The binder covers a patch of strands and flanking loops on a DUF6980 domain-containing protein from Pontibacter. The strands present a tryptophan among other largely hydrophobic side chains, while the loops carry several charged ones. The binder is a nanobody, and each candidate is a variant compared with the best design so far. All structures and effects on binding described here are inferred by computation, and none has been measured.

Target sequence: MELEQFKELHARFFGKELPEEVTASEEYEAYIDAIHENEECYNWATAEKLKASGFDYEGYCCMMMADKVHESLDEDGEVKYDDPDVIINKWDEGLYGIPVYNGSATMVVINYCPWCGSKLIK

Starting nanobody: EVQLVESGGGLVQPGRSLTLSCAASGFTFSSSYMGWYRQAPGKQRELVAAILSSDTVYADSVKGRFTISRDNAKNSIYLQMNSLRPEDTALYYCARLRMIGTRDNEVWGQGTQVTVSS

This is the structural model for those sequences.
């Protein structure tokens, strides 16, 4: 699916209450599949989501990292503590880590992005 | 209130060693992630080393030469600096690492000057 076609479908489907005949359609299924299988479509849709939330994603090595760091914050922009859905925490210094939920404040520092391979701290 | 007091800086010749100390108070030290930072004249402050519980992280420029450590009983962290170079000249600070999304006030001590010169 080309990005321009995806953008048109996104405008029609995203954030809408859709009847079952639409969500069961081949067109809707292709739209959902593009989000999961097409990197360019995923990156665009994620950038739109992060823009709408006011999150500054442009300083990140890739959209997946930006999205996961955004998920570490609540709706007020504050860090979520002890949330098992959070898999990346970031510090102001550009240090990244994977939280370990073992009853203590444990974190595994990562030096490379697990999605794009970029070096995270110099 | 949070307080951070750095010490151990000085003037040394290239190739020599120094140990910096940081005494912390006013927060739960044992559960905090701590770092050493430095700022040379005309440059931005940069992270030099960080210590979480047992994991350590180093800037590439100091890796293999500097060692960060902590003593939770003394609420202190240390920076052992070996094989010092003129480019290590800076004002050195300790601080808590600040996770993005915290609303706590940023706290810095006065720092301790390290000067490496022949």
């Amino acid at each position: 699916m080309e990005l321009e076609q995806f953008k048109e479908l996104h405008a029609r489907f995203f954030g809408k209450e859709l009847p079952e005949e639409v969500t069961a359609s081949e067109e809707y299924e292709a739209y959902i599949d593009a989000i999961h299988e097409n990197e360019e479509c995923y990156n665009w849709a994620t950038a739109e989501k992060l823009k709408a939330s006011g999150f500054d994603y442009e300083g990140y090595c890739c959209m997946m990292m930006a999205d996961k760091v955004h998920e570490s914050l609540d709706e007020d922009g504050e860090v979520k503590y002890d949330d098992p859905d959070v898999i990346i925490n970031k510090w102001d210094e550009g240090l990244y880590g994977i939280p370990v939920y073992n009853g203590s404040a444990t974190m595994v520092v990562i030096n490379y992005c697990p999605w794009c391979g970029s070096k995270l701290i110099k | 209130e949070v307080q951070l007091v750095e010490s151990g800086g000085g003037l040394v010749q290239p190739g020599r060693s120094l140990t910096l100390s940081c005494a912390a108070s006013g927060f739960t030290f044992s559960s905090s992630y701590m770092g050493w930072y430095r700022q040379a004249p005309g440059k931005q402050r940069e992270l030099v080393a960080a210590i979480l519980s047992s994991d350590t992280v180093y800037a590439d420029s100091v890796k293999g030469r500097f060692t960060i450590s902590r003593d939770n009983a003394k609420n202190s962290i240390y920076l052992q600096m070996n094989s010092l170079r003129p480019e290590d000249t800076a004002l050195y600070y300790c601080a808590r690492l600040r996770m993005i999304g915290t609303r706590d006030n940023e706290v810095w001590g006065q720092g301790t000057q390290v000067t490496v010169s022949s």

Residues are numbered sequentially along each chain, without an antibody numbering scheme, and every substitution is in the binder. In the starting model, CDR3 runs alongside the target strand containing Lys90, Trp91 and Asp92 and reaches the loop at Glu78 and Val79. CDR1 and CDR2 lie over the target's Met107 and Val109, and framework residues meet its Glu93.

The first candidate changes arginine 98 to phenylalanine and methionine 99 to tyrosine, and is expected to hurt binding. In the starting CDR3, Arg98 forms a salt bridge and a backbone hydrogen bond with target Asp92, while Met99 rests against target Val79, Asn89 and Trp91. Phenylalanine cannot keep the salt bridge and tyrosine may be too broad, but the variant has no reliable model to show which matters.

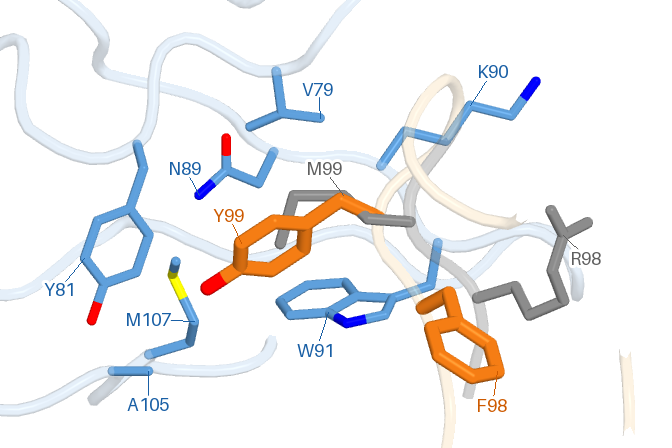
Arginine 98 to phenylalanine and methionine 99 to tyrosine near target Val79 and Trp91, with old side chains gray, new ones orange and target residues blue. Here and below, any dashes link polar atoms that lie close in one sampled model; the text follows the consensus of the predictions, so the two can differ.

Changing methionine 99 to proline along with isoleucine 100 to valine is also expected to hurt. The binder's Ile100 contacts target Val69, Leu73 and Lys90, and its backbone bonds to that of Lys90. Valine has a shorter reach, and proline restricts the chain just where it pairs with the target. The variant cannot be placed with confidence, so both explanations are tentative.

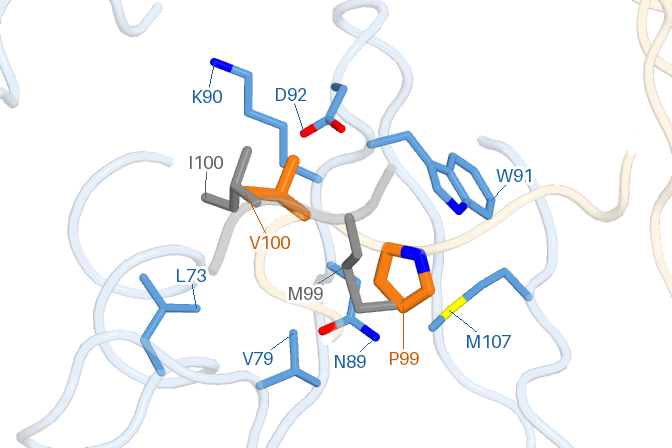
Methionine 99 to proline and isoleucine 100 to valine, with target Leu73, Val79, Lys90 and Trp91.

Aspartate 55 to tryptophan, combined with glycine 101 to arginine, is expected to hurt greatly. Asp55 in CDR2 only grazes target Met107, Val108 and Val109, whereas Gly101 in CDR3 shares a backbone hydrogen bond with target Val79. Both substitutions add considerable bulk, and either could obstruct a close approach, though no dependable structure shows this.

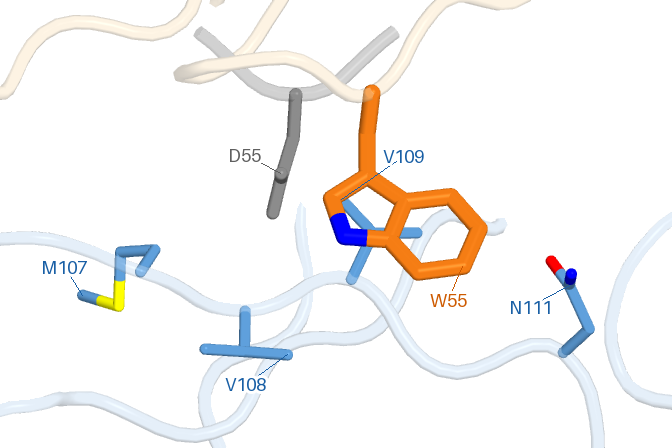
Aspartate 55 to tryptophan, beside target Met107, Val108 and Val109.

On its own, methionine 99 to proline is expected to hurt. The new binding geometry is uncertain, but proline's compact ring is unlikely to span target Val79, Asn89 and Trp91 as methionine does. It may also distort the backbone between the binder's Arg98 and Ile100, both of which hydrogen-bond to the target strand.

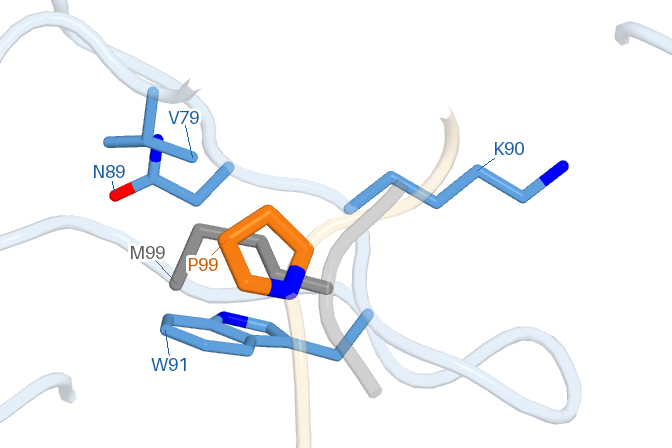
Methionine 99 to proline, with target Val79, Asn89 and Trp91.

With tyrosine 33 to asparagine and leucine 97 to asparagine, the next candidate is expected to hurt binding. Tyr33 in CDR1 lies against target Trp91 and Met107 and bonds to the backbone of target Ala105. Leu97 in CDR3 covers target Trp91 and Leu95. Small amides are probably poor partners for this hydrophobic surface, although their placement is unresolved and their effects cannot be separated.

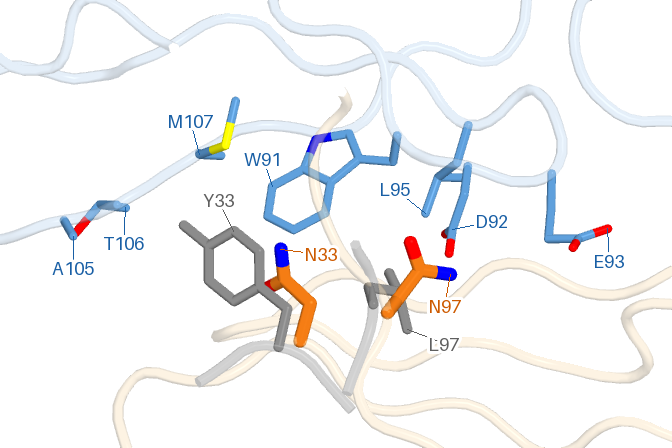
Tyrosine 33 and leucine 97 each changed to asparagine, near target Trp91, Leu95 and Met107.

Methionine 99 to glutamate with glycine 101 to asparagine is likewise expected to hurt. Both original residues engage target Val79, the first through its side chain and the second through its backbone. No trustworthy complex emerges for the variant. Glutamate would plausibly pay to shed water beside target Val79 and Trp91, while asparagine may crowd the backbone contact.

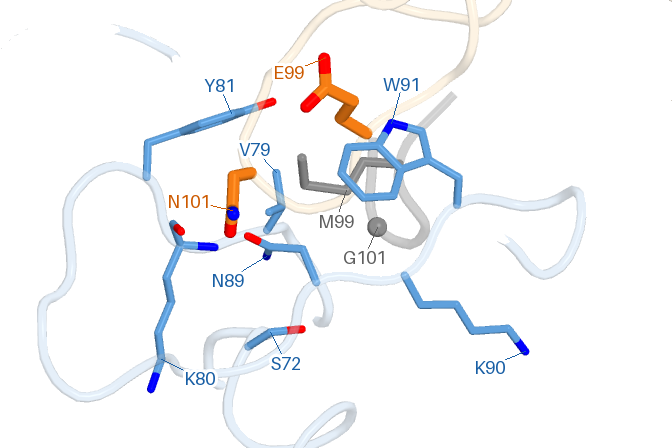
Methionine 99 to glutamate and glycine 101 to asparagine, overlaid on the earlier design's pose near target Val79, Asn89 and Trp91.

Isoleucine 100 to glutamine is expected to make little difference. The binder's Gln100 keeps the backbone hydrogen bond and the packing with target Lys90. It gives up target Val69 and Leu73 but gains a hydrogen bond to target Tyr60, so a polar contact may roughly repay the lost hydrophobic ones. The starting nanobody remains the best design so far.

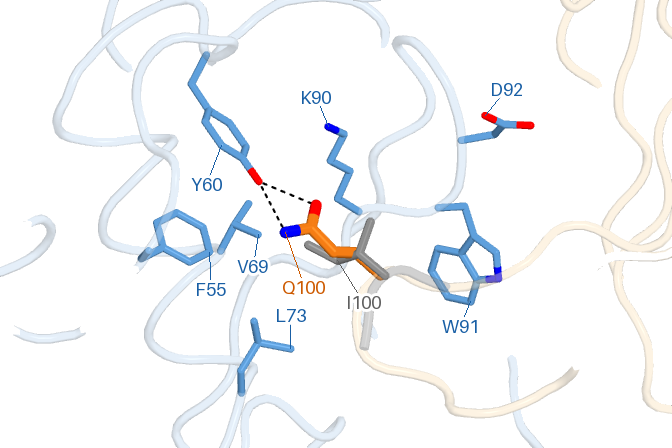
Isoleucine 100 to glutamine, among target Tyr60, Val69, Leu73 and Lys90.

Changing valine 57 to tryptophan along with tyrosine 58 to glutamate is expected to help. In CDR2, Val57 touches target Leu95, Val109 and Ile121, whereas the larger Trp57 settles on Ile121 alone. Elsewhere, the binder's Tyr33 gains contact with target Leu95 and its Leu52 with target Trp91, which suggests a closer fit over the hydrophobic patch. Position 58 has no persistent target contact before or after, but neither substitution can be credited separately. Both are carried forward.

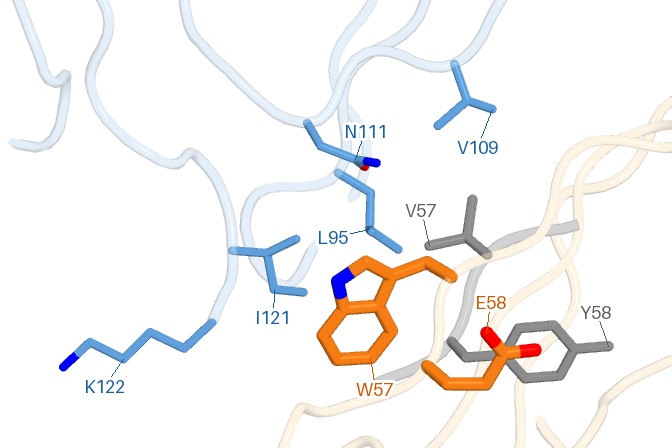
Valine 57 to tryptophan and tyrosine 58 to glutamate, with target Leu95, Val109 and Ile121.

In this new background, glycine 101 to asparagine is expected to hurt severely. The glycine's backbone bonds to target Val79, and with asparagine the binder has no well-defined placement. Lacking a side chain, glycine fits tight spaces and adopts backbone angles that most residues resist. Either property could explain why every candidate that replaces it fares poorly.

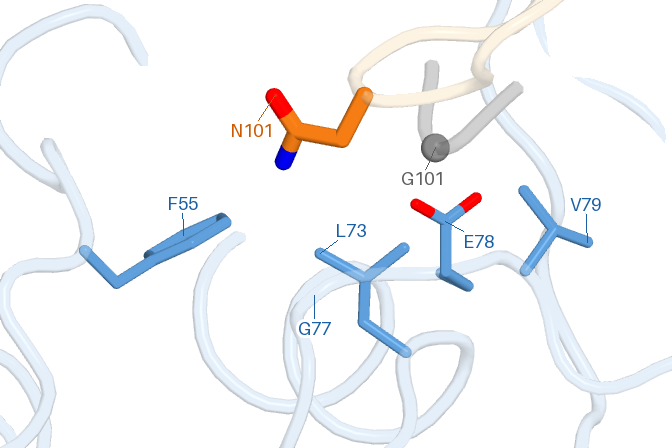
Glycine 101 to asparagine, beside target Gly77, Glu78 and Val79.

A candidate pairing serine 31 to glycine with methionine 99 to proline is expected to hurt greatly. Ser31 in CDR1 only brushes target Ala105, while the binder's Met99 still lies across target Val79, Asn89 and Trp91. The variant's contacts are uncertain. Proline is the likelier cause, given its earlier result alone, but a contribution from glycine cannot be excluded.

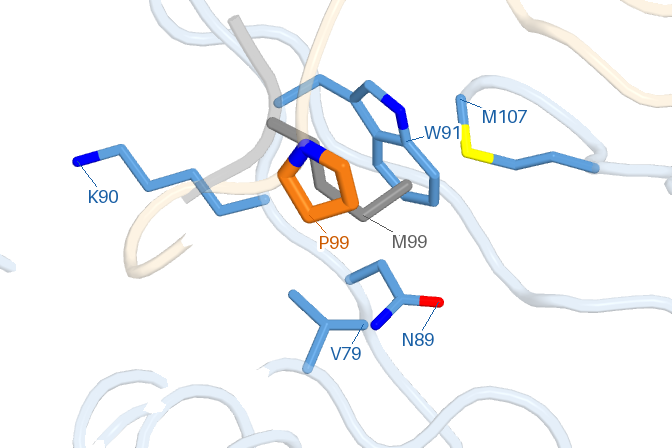
Methionine 99 to proline, with target Val79, Asn89, Trp91 and Met107.

Threonine 102 to serine is expected to help. This CDR3 substitution removes a methyl group and keeps the hydroxyl. Both residues make only glancing contact with target Val79 and Tyr81, so the contacts do not explain the gain. Ser102 joins Trp57 and Glu58 in the best design so far.

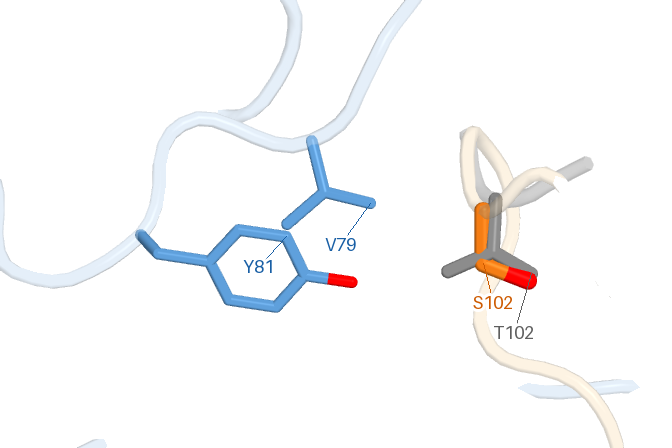
Threonine 102 to serine, beside target Val79 and Tyr81.

Together, methionine 99 to aspartate and isoleucine 100 to phenylalanine are expected to hurt badly. The binder's Ile100 now rests on target Lys90 and Trp91, so both original side chains touch that tryptophan. Aspartate would put a short, charged group in methionine's largely nonpolar site, and a rigid ring may fit poorly next door. Without a credible bound structure, the cost cannot be apportioned.

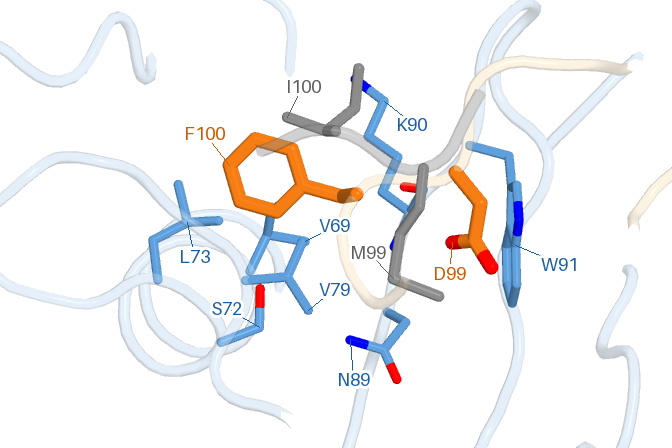
Methionine 99 to aspartate and isoleucine 100 to phenylalanine, overlaid on the earlier design's pose near target Val79, Lys90 and Trp91.

The single substitution of aspartate 55 to valine is expected to hurt greatly. Though marginal at the start, the binder's Asp55 now leans on target Val109 and hydrogen-bonds to its backbone. Valine's side chain cannot make that bond, and the variant finds no convincing position on the target. With the earlier tryptophan candidate, this suggests that a small polar residue suits the site, even beside a hydrophobic neighbor.

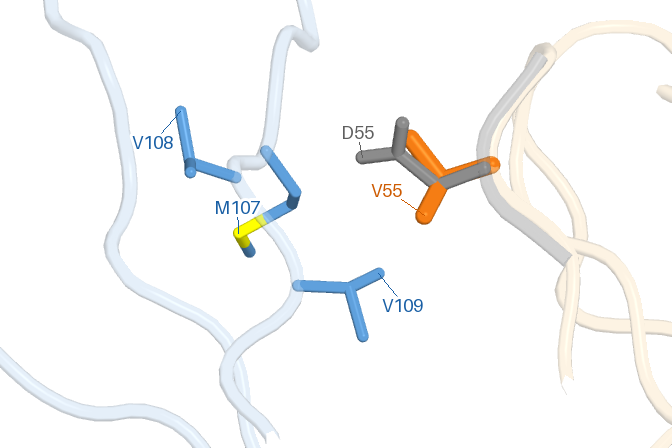
Aspartate 55 to valine, overlaid on the earlier design's pose beside target Met107, Val108 and Val109.

Tyrosine 33 to arginine, made with arginine 103 to tyrosine, is expected to hurt severely. The binder's Tyr33 covers target Trp91 and Leu95, and its Arg103 forms a salt bridge with target Glu78. The exchange would bring charge to a hydrophobic surface and withdraw it from an acidic partner. Either mismatch could be responsible, and the resulting arrangement is unclear.

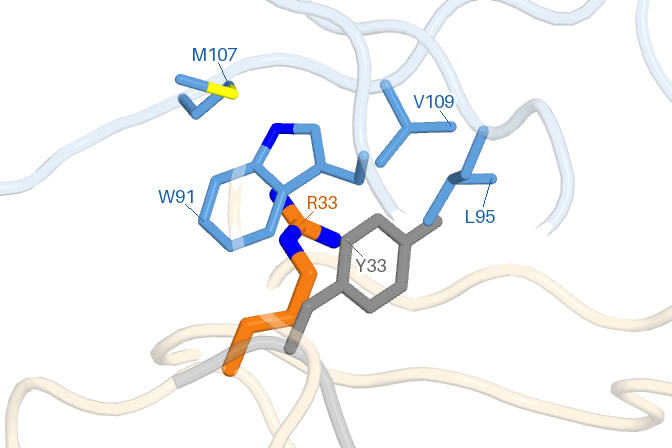
Tyrosine 33 to arginine, near target Trp91, Leu95, Met107 and Val109.

Methionine 99 to leucine is expected to hurt by a wide margin. The binder's Leu99 still meets target Val79, Asn89 and Trp91. However, its framework Tyr37 loses a hydrogen bond to target Glu93, and its Arg98 loses the salt bridge with target Asp92. Branched leucine may seat the binder differently from slender, flexible methionine. A requirement for shape as well as hydrophobicity would fit all the replacements at this position.

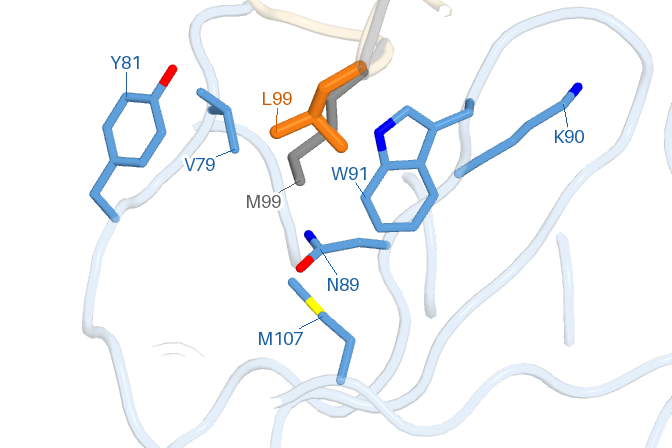
Methionine 99 to leucine, among target Val79, Asn89 and Trp91.

Changing leucine 97 to isoleucine is expected to help. The binder's Ile97 keeps the contacts with target Trp91 and Leu95 and adds one with target Asp92. Moving the branch nearer the backbone may fill this space better and favor an extended chain, while preserving the hydrophobic character that asparagine lacks. The substitution is kept.

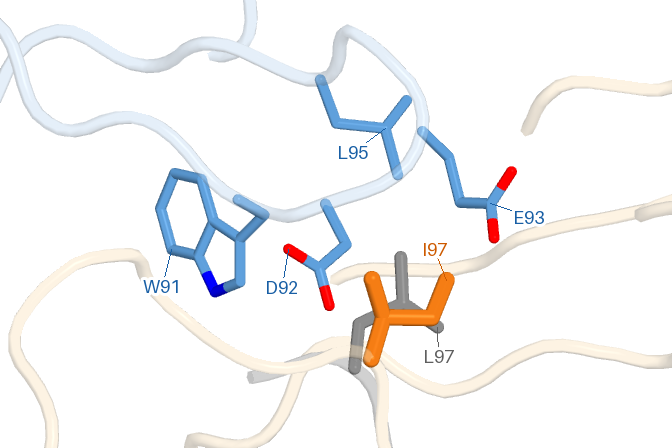
Leucine 97 to isoleucine, with target Trp91, Asp92 and Leu95.

The best design overall combines valine 57 to tryptophan, tyrosine 58 to glutamate, leucine 97 to isoleucine and threonine 102 to serine. It is predicted to bind far better than the starting nanobody, and its interface is modelled with confidence.

Final nanobody: EVQLVESGGGLVQPGRSLTLSCAASGFTFSSSYMGWYRQAPGKQRELVAAILSSDTWEADSVKGRFTISRDNAKNSIYLQMNSLRPEDTALYYCARIRMIGSRDNEVWGQGTQVTVSS

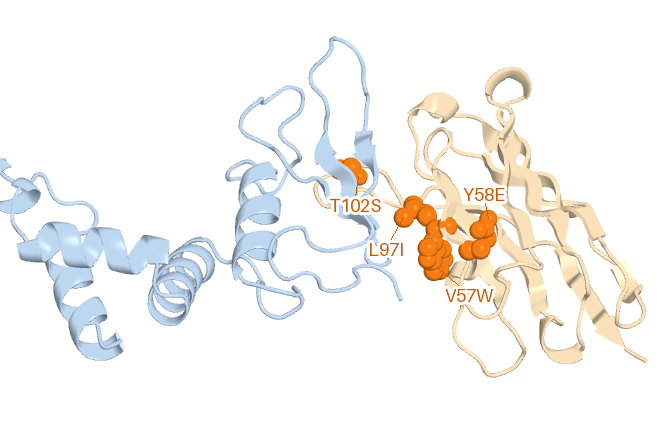
The whole final complex, with the target pale blue, the binder pale orange and the side chains that differ from the start as orange spheres.

For this target, the predictions favor a CDR3 that pairs backbone to backbone, with binder residues 98, 100 and 101 bonding to target Asp92, Lys90 and Val79, respectively. Within that stretch they favor methionine at 99 and glycine at 101, while position 100 accepts either isoleucine or glutamine. Around target Trp91 and Leu95 they favor hydrophobic cover, supplied by the binder's Tyr33, Leu52 and Ile97, with isoleucine preferred to leucine at 97.

Beyond this center, the favored binder carries Trp57 against target Ile121, in company with Glu58, and has serine at 102. It keeps Asp55 beside target Val109, Tyr37 and Leu47 against target Glu93, and a positive Arg103 opposite target Glu78. The predictions argue most directly against proline or leucine at 99, asparagine at 101 and valine at 55. More tentatively, since the evidence comes from paired substitutions, they disfavor added bulk at 55 and 101, small polar or charged groups at 33, 97 and 99, and aromatic rings in place of Arg98, Met99 or Arg103.